The target is a glycosyltransferase family 2 protein from Staphylococcus simulans: MLTVFTPTFNRAHTLGRVYESLRKQSNYNFEWVIVDDGSTDETELLVNQFEEDLFTIRYFKIKNSGKHVATNVGIKAARGDLFTCLDSDDWFYPDAVDYFLNFFESNVDVECLITLDTFEDGTIVGEKLPDIHTVNWVDLRYIYKVRGDKCYVFRLSTIRNMTFPQYGTSKHMPPSY

The starting design is a 64-residue minibinder: SSKEEMKKLLIEFAKNNLGPSEEELEEFEKELEEIDLTEDELIQLMMAMVALAKGGKVPFPPPF

Computed backbone of the complex, before any changes:
Amino acid sequence: MLTVFTPTFNRAHTLGRVYESLRKQSNYNFEWVIVDDGSTDETELLVNQFEEDLFTIRYFKIKNSGKHVATNVGIKAARGDLFTCLDSDDWFYPDAVDYFLNFFESNVDVECLITLDTFEDGTIVGEKLPDIHTVNWVDLRYIYKVRGDKCYVFRLSTIRNMTFPQYGTSKHMPPSY
Amino acid sequence: SSKEEMKKLLIEFAKNNLGPSEEELEEFEKELEEIDLTEDELIQLMMAMVALAKGGKVPFPPPF
């Protein structure tokens, strides 16, 4: 199962498109975890209208604390074997979830898959993963220089214990297990 | 700022876990300042660096 994590803050005007892209998936073996970083627009009302007939939607509203804290919450809440971030203004091509699940099933030694945001036209993800190169430290520095959005898919076990530090004095929001 | 704190975390993590040369680390720091990655991109980069440090495979399709 894939956890699709969406951090959001005042994105009621784009979040519906994210939802529609998830309804159009060819594989529903995923959950949608939405972490609302303290929205004051119609985000919560919109999420309450989303149907959960195809996949589970889990909504968490927190005090505005930044995307790194929202990410900590999403990782903690995640129940999938895989974890990916889908931003509140982005979307998946219909075969994206199926592709990610099959890729990691066939490649048990992969901890993280990095793809370009070619999911918008679907021709690269749905048609080929011809030559996958193992990324080292040097290659990772190259990847973040490549223009275009990237999609990162992780085994949850790889990142499960990771916690971004919070800025401030709050100890009542500890990293949970 | 949140970005500046994230950049410091990335540089410290690379230094302690990825075995860069002093020159590679200085280049990394310069690249982070020049490329103006978003907070999301910095978070994703940090998670990818954690995966790389664990010795697992991190595949990427050829860009061209």
């Amino acid at each position: 199962m894939l956890t699709v994590f969406t951090p959001t803050f005042n994105r009621a005007h784009t979040l519906g498109r994210v939802y529609e892209s998830l309804r159009k998936q060819s594989n529903y073996n995923f959950e949608w975890v939405i972490v609302d970083d303290g929205s004051t627009d119609e985000t919560e009302l919109l999420v309450n209208q989303f149907e959960e007939d195809l996949f589970t939607i889990r909504y968490f509203k927190i005090k505005n604390s930044g995307k790194h804290v929202a990410t900590n919450v999403g990782i903690k809440a995640a129940r999938g074997d895989l974890f990916t971030c889908l931003d509140s203004d982005d979307w998946f091509y219909p075969d994206a979830v199926d592709y990610f699940l099959n890729f990691f099933e066939s490649n048990v030694d992969v901890e993280c898959l990095i793809t370009l945001d070619t999911f918008e036209d679907g021709t690269i993800v749905g048609e080929k993963l011809p030559d996958i190169h193992t990324v080292n430290w040097v290659d990772l520095r190259y990847i973040y220089k490549v223009r275009g959005d990237k999609c990162y898919v992780f085994r949850l076990s790889t990142i499960r214990n990771m916690t971004f530090p919070q800025y401030g004095t709050s100890k009542h929001m500890p990293p949970s297990y | 700022s949140s970005k500046e704190e994230m950049k410091k975390l990335l540089i410290e993590f690379a230094k302690n876990n990825l075995g860069p040369s002093e020159e590679e680390l200085e280049e990394f720091e310069k690249e982070l300042e020049e490329i103006d990655l978003t907070e999301d991109e910095l978070i994703q980069l940090m998670m990818a660096m954690v995966a790389l440090a664990k010795g697992g495979k991190v595949p990427f399709p050829p860009p061209f």

The site on the target includes an aromatic and basic patch (Trp137, Arg141, Tyr144, Lys145), a hydrophobic patch (Phe154, Ile159, Met162, Phe164) with Lys67 and His68 nearby, and a strand around Ile114. The binder meets it with three helices and a tail containing a short strand.

All structures and binding effects here are computed, not observed. Each step makes substitutions in the working design, the best binder so far, and is judged against it.

## Step 1: position 28

Problem: Is phenylalanine 28 to valine predicted to be neutral for binding?

Solution: No, it is beneficial, and is kept. In the binder's second helix, Phe28 rests on target Trp137 and Tyr144. Valine retains Trp137 and reaches Arg141, while binder Leu32 takes up Tyr144. The smaller side chain may let this helix settle more comfortably.

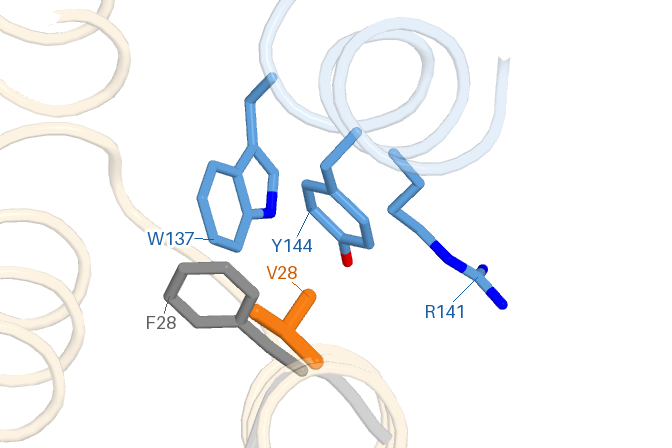
Phenylalanine 28 (gray) to valine (orange), with target Trp137, Arg141 and Tyr144 in blue. Here and below, any dashes link polar atoms that lie close in one sampled model; only those that persist from model to model count as bonds in the text.

## Step 2: position 47

Problem: Does methionine 47 to glutamine weaken predicted binding?

Solution: Yes, greatly, so methionine stays. From the third helix, Met47 nestles against target Phe154, Ile159, Met162 and Phe164. The variant yields no reliable bound structure. Glutamine is similar in length, but its polar amide probably lacks hydrogen-bond partners in this oily patch.

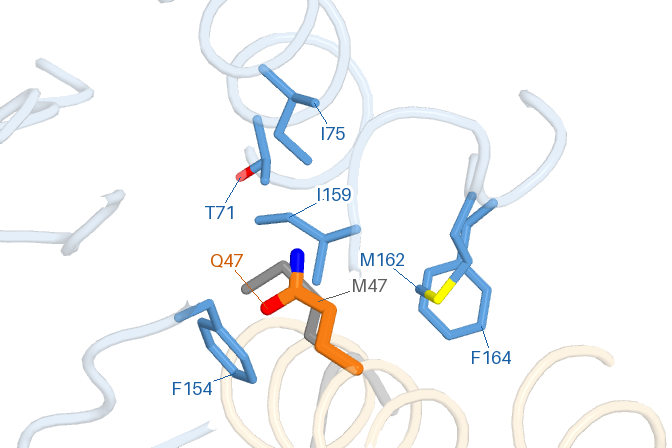
Methionine 47 to glutamine, with target Phe154, Ile159, Met162 and Phe164.

## Step 3: positions 47 and 62

Problem: With methionine 47 to leucine and proline 62 to tyrosine, can the variant out-bind the working design in the model?

Solution: Yes, and both are carried forward. Leucine preserves methionine's hydrophobic contacts. In the tail, position 62 moves from target Asp131 and His133 to the nonpolar Leu116 and Val146, plausible partners for a ring. Either substitution could supply the gain.

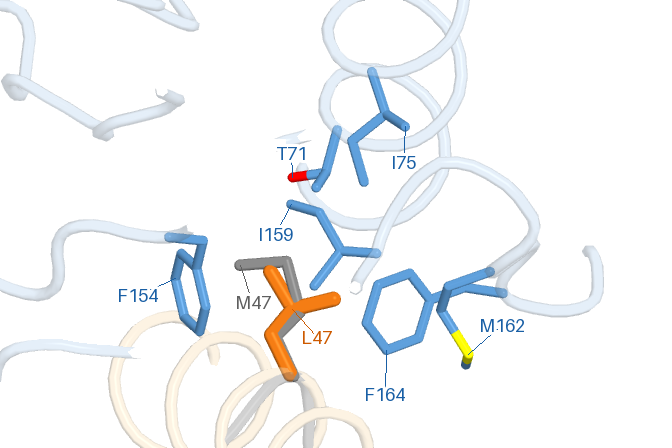
Methionine 47 to leucine, with target Phe154, Ile159, Met162 and Phe164.

## Step 4: positions 9 and 62

Problem: Do leucine 9 to serine and tyrosine 62 to glycine make a stronger or weaker predicted binder?

Solution: Weaker, and both are dropped. Leu9, in the first helix, lies on target Pro165, whereas serine only grazes Tyr167, and binder Met6 loses target Phe164. Glycine gives up target Leu116 and Val146. Both sites shed nonpolar contact, so neither can be singled out.

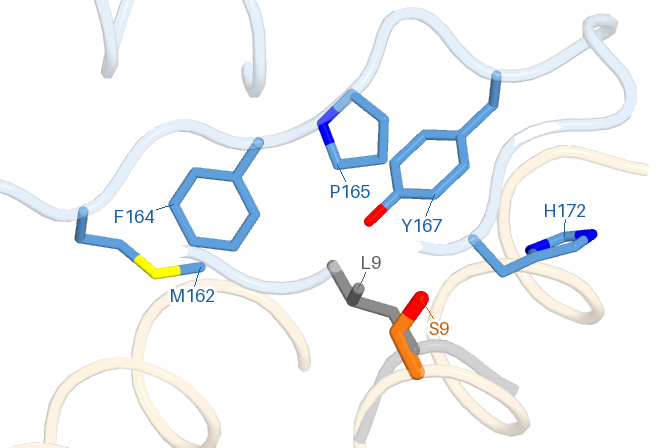
Leucine 9 to serine, with target Phe164, Pro165 and Tyr167.

## Step 5: position 52

Problem: Is leucine 52 to lysine expected to leave binding unchanged?

Solution: No, it is detrimental, and leucine stays. Lysine keeps this third-helix position against target Asn136 and Leu140 and adds a hydrogen bond to the backbone of Val135. That bond may not repay the cost of drawing a charge out of water.

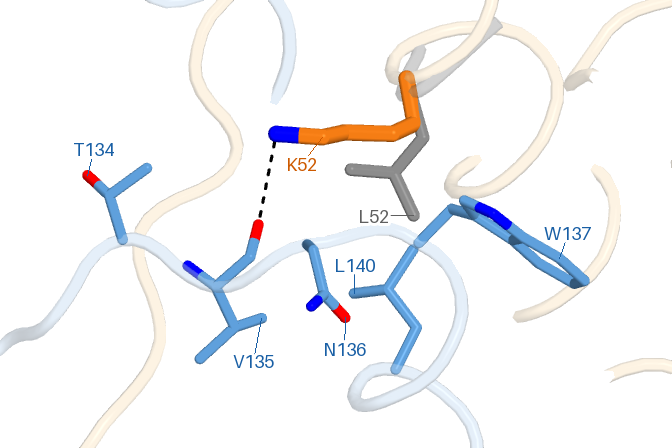
Leucine 52 to lysine, with target Val135, Asn136 and Leu140.

## Step 6: positions 1, 25 and 64

Problem: Do serine 1 to valine, leucine 25 to phenylalanine and phenylalanine 64 to tyrosine weaken predicted binding?

Solution: Yes, severely, and none is kept. Beforehand, Ser1 has no lasting target contact, Leu25 in the second helix touches target Trp137, and the terminal Phe64 lies against target Asp139 and Tyr142. The variant cannot be placed with confidence. Crowding at Trp137 is conceivable, but the cause is unresolved.

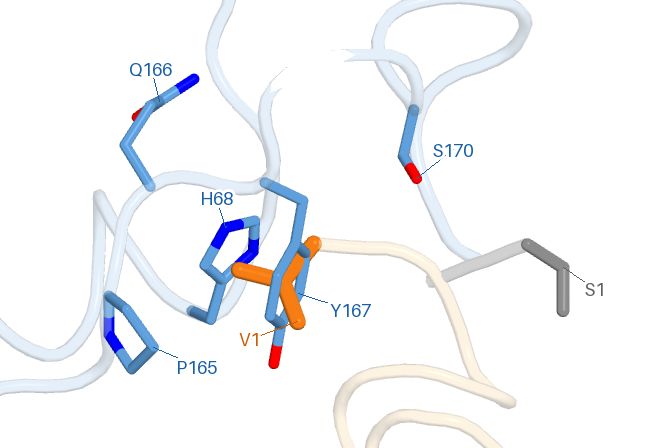
Serine 1 to valine, laid onto the earlier design's pose, with target His68, Pro165 and Tyr167.

## Step 7: positions 6 and 59

Problem: Can methionine 6 to leucine with proline 59 to leucine beat the working design's predicted binding?

Solution: No, it ties, and is not adopted. In the first helix, Leu6 keeps target Phe164 but loses Tyr167. In the strand, Leu59 retains target Phe103, Val110 and Ile132, and adds a backbone hydrogen bond to Cys112, plausibly through the amide hydrogen that proline lacks. Binder Glu31 loses its hydrogen bond to target Tyr144, so gains and losses may cancel.

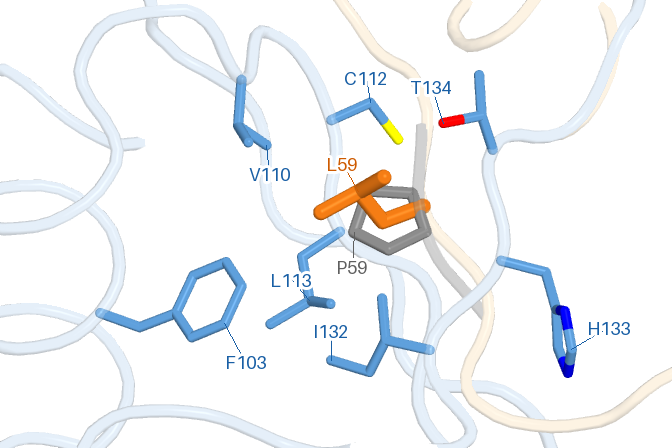
Proline 59 to leucine, with target Phe103, Val110, Cys112 and Ile132.

## Step 8: position 9

Problem: Is the leucine 9 to alanine variant predicted to bind more strongly or more weakly?

Solution: More weakly, so leucine stays. Alanine loses target Pro165 and merely brushes Tyr167, and binder Met6 again leaves target Phe164. Alanine suits a helix, so the likelier cost is lost nonpolar reach.

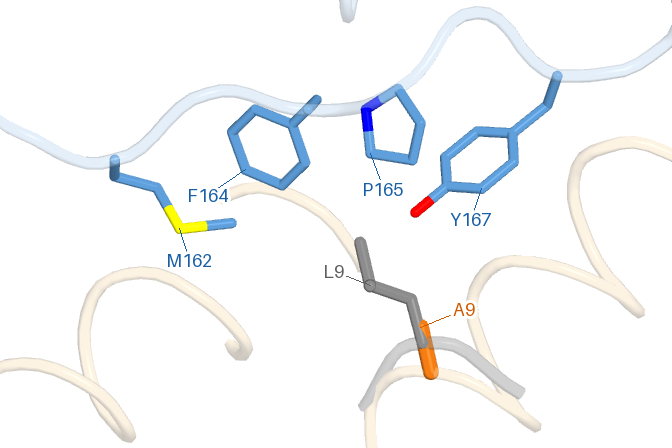
Leucine 9 to alanine, with target Phe164, Pro165 and Tyr167.

## Step 9: positions 32, 43 and 46

Problem: Are leucine 32 to tryptophan, isoleucine 43 to tyrosine and methionine 46 to leucine together neutral for predicted binding?

Solution: No, they are detrimental, and are discarded. Trp32, in the second helix, loses leucine's hold on target Tyr144. In the third helix, Ile43 fits among target Lys67, His68, Thr71 and Phe164; tyrosine keeps only His68 of these and reaches Met173. Leu46 still meets target Met162 and Phe164. The large rings may fit poorly, though neither is tested alone.

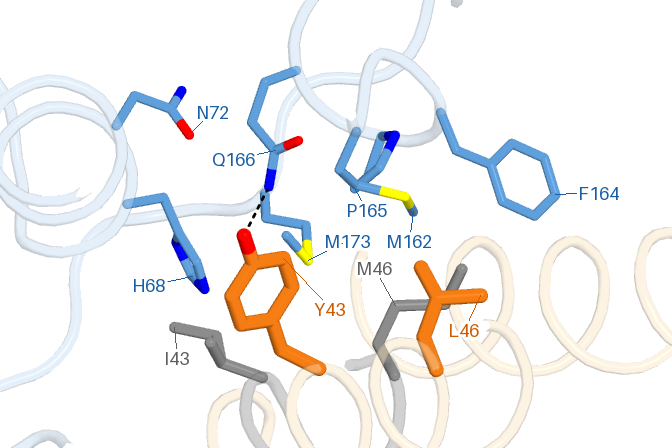
Isoleucine 43 to tyrosine and methionine 46 to leucine, with target His68, Met162, Phe164 and Met173.

## Step 10: positions 5 and 40

Problem: Do glutamate 5 to glutamine and aspartate 40 to serine weaken computed binding?

Solution: No, they strengthen it, and both join the working design. Position 5, in the first helix, stays on target Tyr167. Asp40, in the third, forms a salt bridge with target Lys67 but sits near the like-charged Asp87. Neutral serine hydrogen-bonds to Lys67 without that repulsion, a plausible benefit, although Gln5 may also contribute.

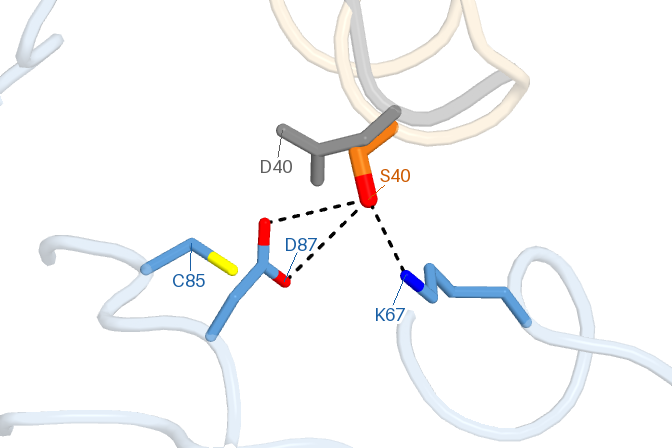
Aspartate 40 to serine, with target Lys67, Cys85 and Asp87.

## Step 11: positions 43 and 51

Problem: Can isoleucine 43 to valine with alanine 51 to methionine out-bind the working design in the model?

Solution: No, it falls far short, and is dropped. No dependable bound structure emerges. Both positions lie in the third helix: valine shortens the side chain facing target Thr71 and Phe164, while methionine adds bulk where alanine skims target Glu111, Cys112 and Thr158. A gap, a clash or both could be responsible.

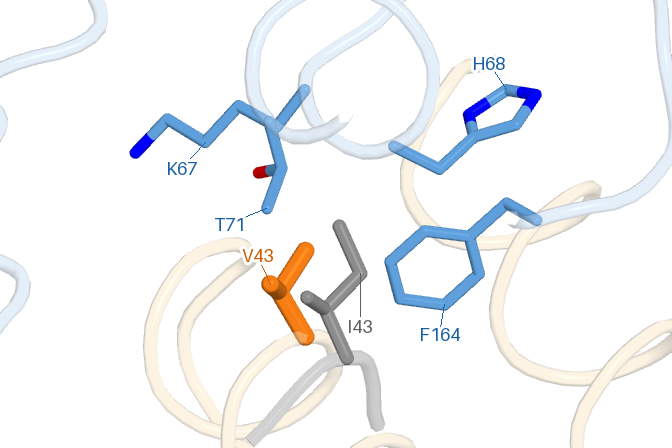
Isoleucine 43 to valine, with target Lys67, His68, Thr71 and Phe164.

## Step 12: position 24

Problem: Does glutamate 24 to glutamine give a stronger or weaker predicted binder?

Solution: Weaker, so glutamate stays. In the second helix, Glu24 only grazes target Trp137 and Val138. Glutamine settles onto Trp137, but binder Glu27 loses packing against target Arg141, and the tail loses some contacts. Removing an acid near a basic patch may matter, though the contacts offer no clear explanation.

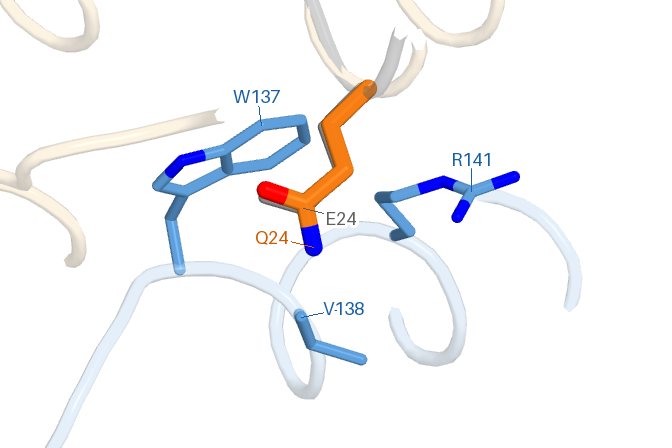
Glutamate 24 to glutamine, with target Trp137, Val138 and Arg141.

## Step 13: position 2

Problem: Is serine 2 to isoleucine neutral for predicted binding?

Solution: Yes, roughly, and serine stays. This first-helix position trades target Tyr167 for His68, while binder Glu31 shifts from target Tyr144 and Lys145 toward Arg141. Extra hydrophobic bulk here seems to rearrange contacts without net benefit.

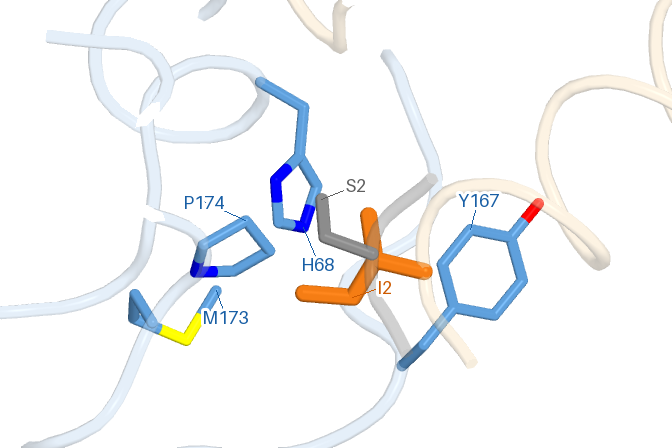
Serine 2 to isoleucine, with target His68 and Tyr167.

## Step 14: positions 40 and 43

Problem: Do serine 40 to tyrosine and isoleucine 43 to serine weaken predicted binding?

Solution: Yes, by a wide margin, and neither is kept. Tyr40 leans on target Lys67 and Cys85 but loses the hydrogen bond to Lys67. Ser43 retains only target Phe164, giving up Lys67, His68 and Thr71. The ring may crowd a polar spot while the small serine leaves a hollow.

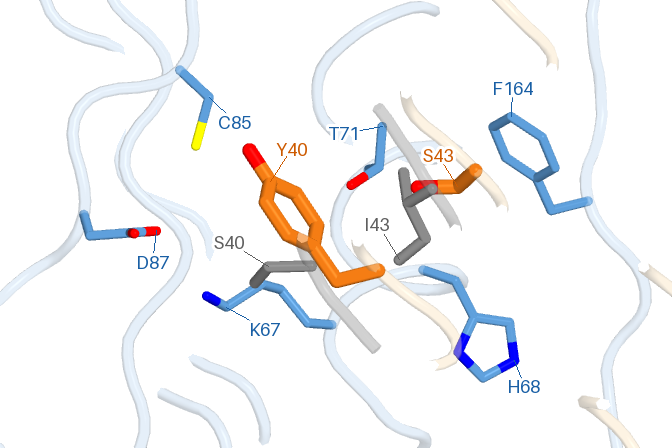
Serine 40 to tyrosine and isoleucine 43 to serine, with target Lys67, His68, Thr71, Cys85 and Phe164.

## Step 15: positions 44, 61 and 62

Problem: Can glutamine 44 to asparagine, proline 61 to asparagine and tyrosine 62 to glycine together beat the working design's predicted binding?

Solution: Yes, and all three are carried forward. Asn44, in the third helix, stays on target Tyr152. In the strand, position 61 exchanges target Leu129 for Ile132 and gains a backbone hydrogen bond to Ile114. Gly62 leaves target Val146 and makes only glancing contact, while binder Pro63 reaches target Leu116 and binder Glu41 forms a salt bridge with target Lys150. A more flexible tail may pair better with the target's strand, but the credit cannot be divided.

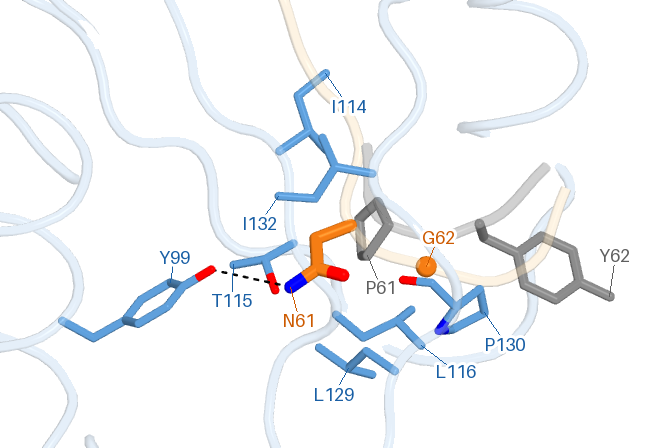
Proline 61 to asparagine and tyrosine 62 to glycine, with target Ile114, Leu116, Leu129 and Ile132.

## Step 16: positions 9 and 49

Problem: Is the variant with leucine 9 to serine and methionine 49 to leucine a stronger or weaker predicted binder?

Solution: Neither, it is about on par, and is not adopted. Serine gives up target Phe164 and Pro165 but hydrogen-bonds to Tyr167. In the third helix, position 49 moves from target Trp137 to Leu140. These new contacts may offset the lost packing, so Leu9 appears helpful but replaceable.

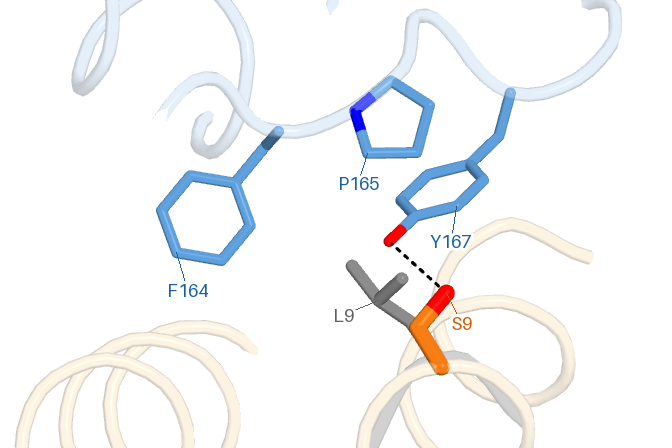
Leucine 9 to serine, with target Phe164, Pro165 and Tyr167.

## Step 17: positions 9, 35 and 47

Problem: Are leucine 9 to serine, isoleucine 35 to asparagine and leucine 47 to methionine together neutral for predicted binding?

Solution: No, they are detrimental, and none is kept. Ser9 repeats its trade for target Tyr167, and Met47 matches leucine's contacts. Asn35, in the loop before the third helix, still touches target Tyr144 but offers it a polar surface. Binder Glu31 also loses its salt bridge with target Arg141. No single cause is isolated.

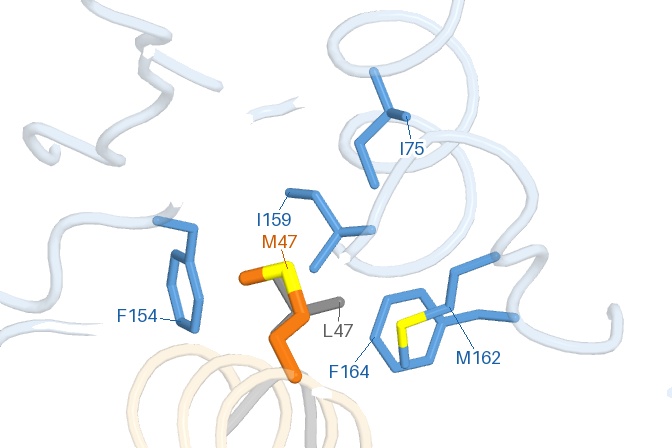
Leucine 47 to methionine, with target Phe154, Ile159, Met162 and Phe164.

## What the target wants

The best design comes from step 15 and is predicted to bind far better than the start, with a confidently modelled interface: SSKEQMKKLLIEFAKNNLGPSEEELEEVEKELEEIDLTESELINLMLAMVALAKGGKVPFNGPF

It differs from the start by Gln5, Val28, Ser40, Asn44, Leu47, Asn61 and Gly62.

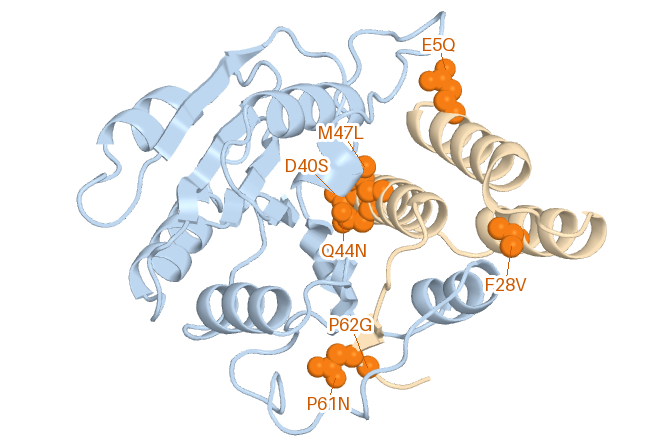
The final complex, target pale blue and binder pale orange, with side chains that differ from the start as orange spheres.

The predictions favor a nonpolar face on the binder's third helix: leucine or methionine at 47 against target Phe154, Ile159, Met162 and Phe164, and leucine at 52 beside target Leu140. Isoleucine looks safest at 43, although its replacements all come with other substitutions. In the first helix, leucine at 9 does better than alanine against target Pro165.

Around target Trp137, Arg141 and Tyr144, they favor a compact valine at binder position 28 and glutamate at 24, with Glu27 and Glu31 supplying salt bridges. With less certainty, they favor a small, neutral hydrogen-bonding residue at 40, between target Lys67 and Asp87. Binder residues 57 to 61 form backbone hydrogen bonds with the target, and the favored tail carries Asn61 and Gly62.

The predictions argue against glutamine at binder position 47 and lysine at 52. Combinations that add bulk at 25, 32, 40, 43 or 51 also fare poorly, though none of those substitutions is tested alone.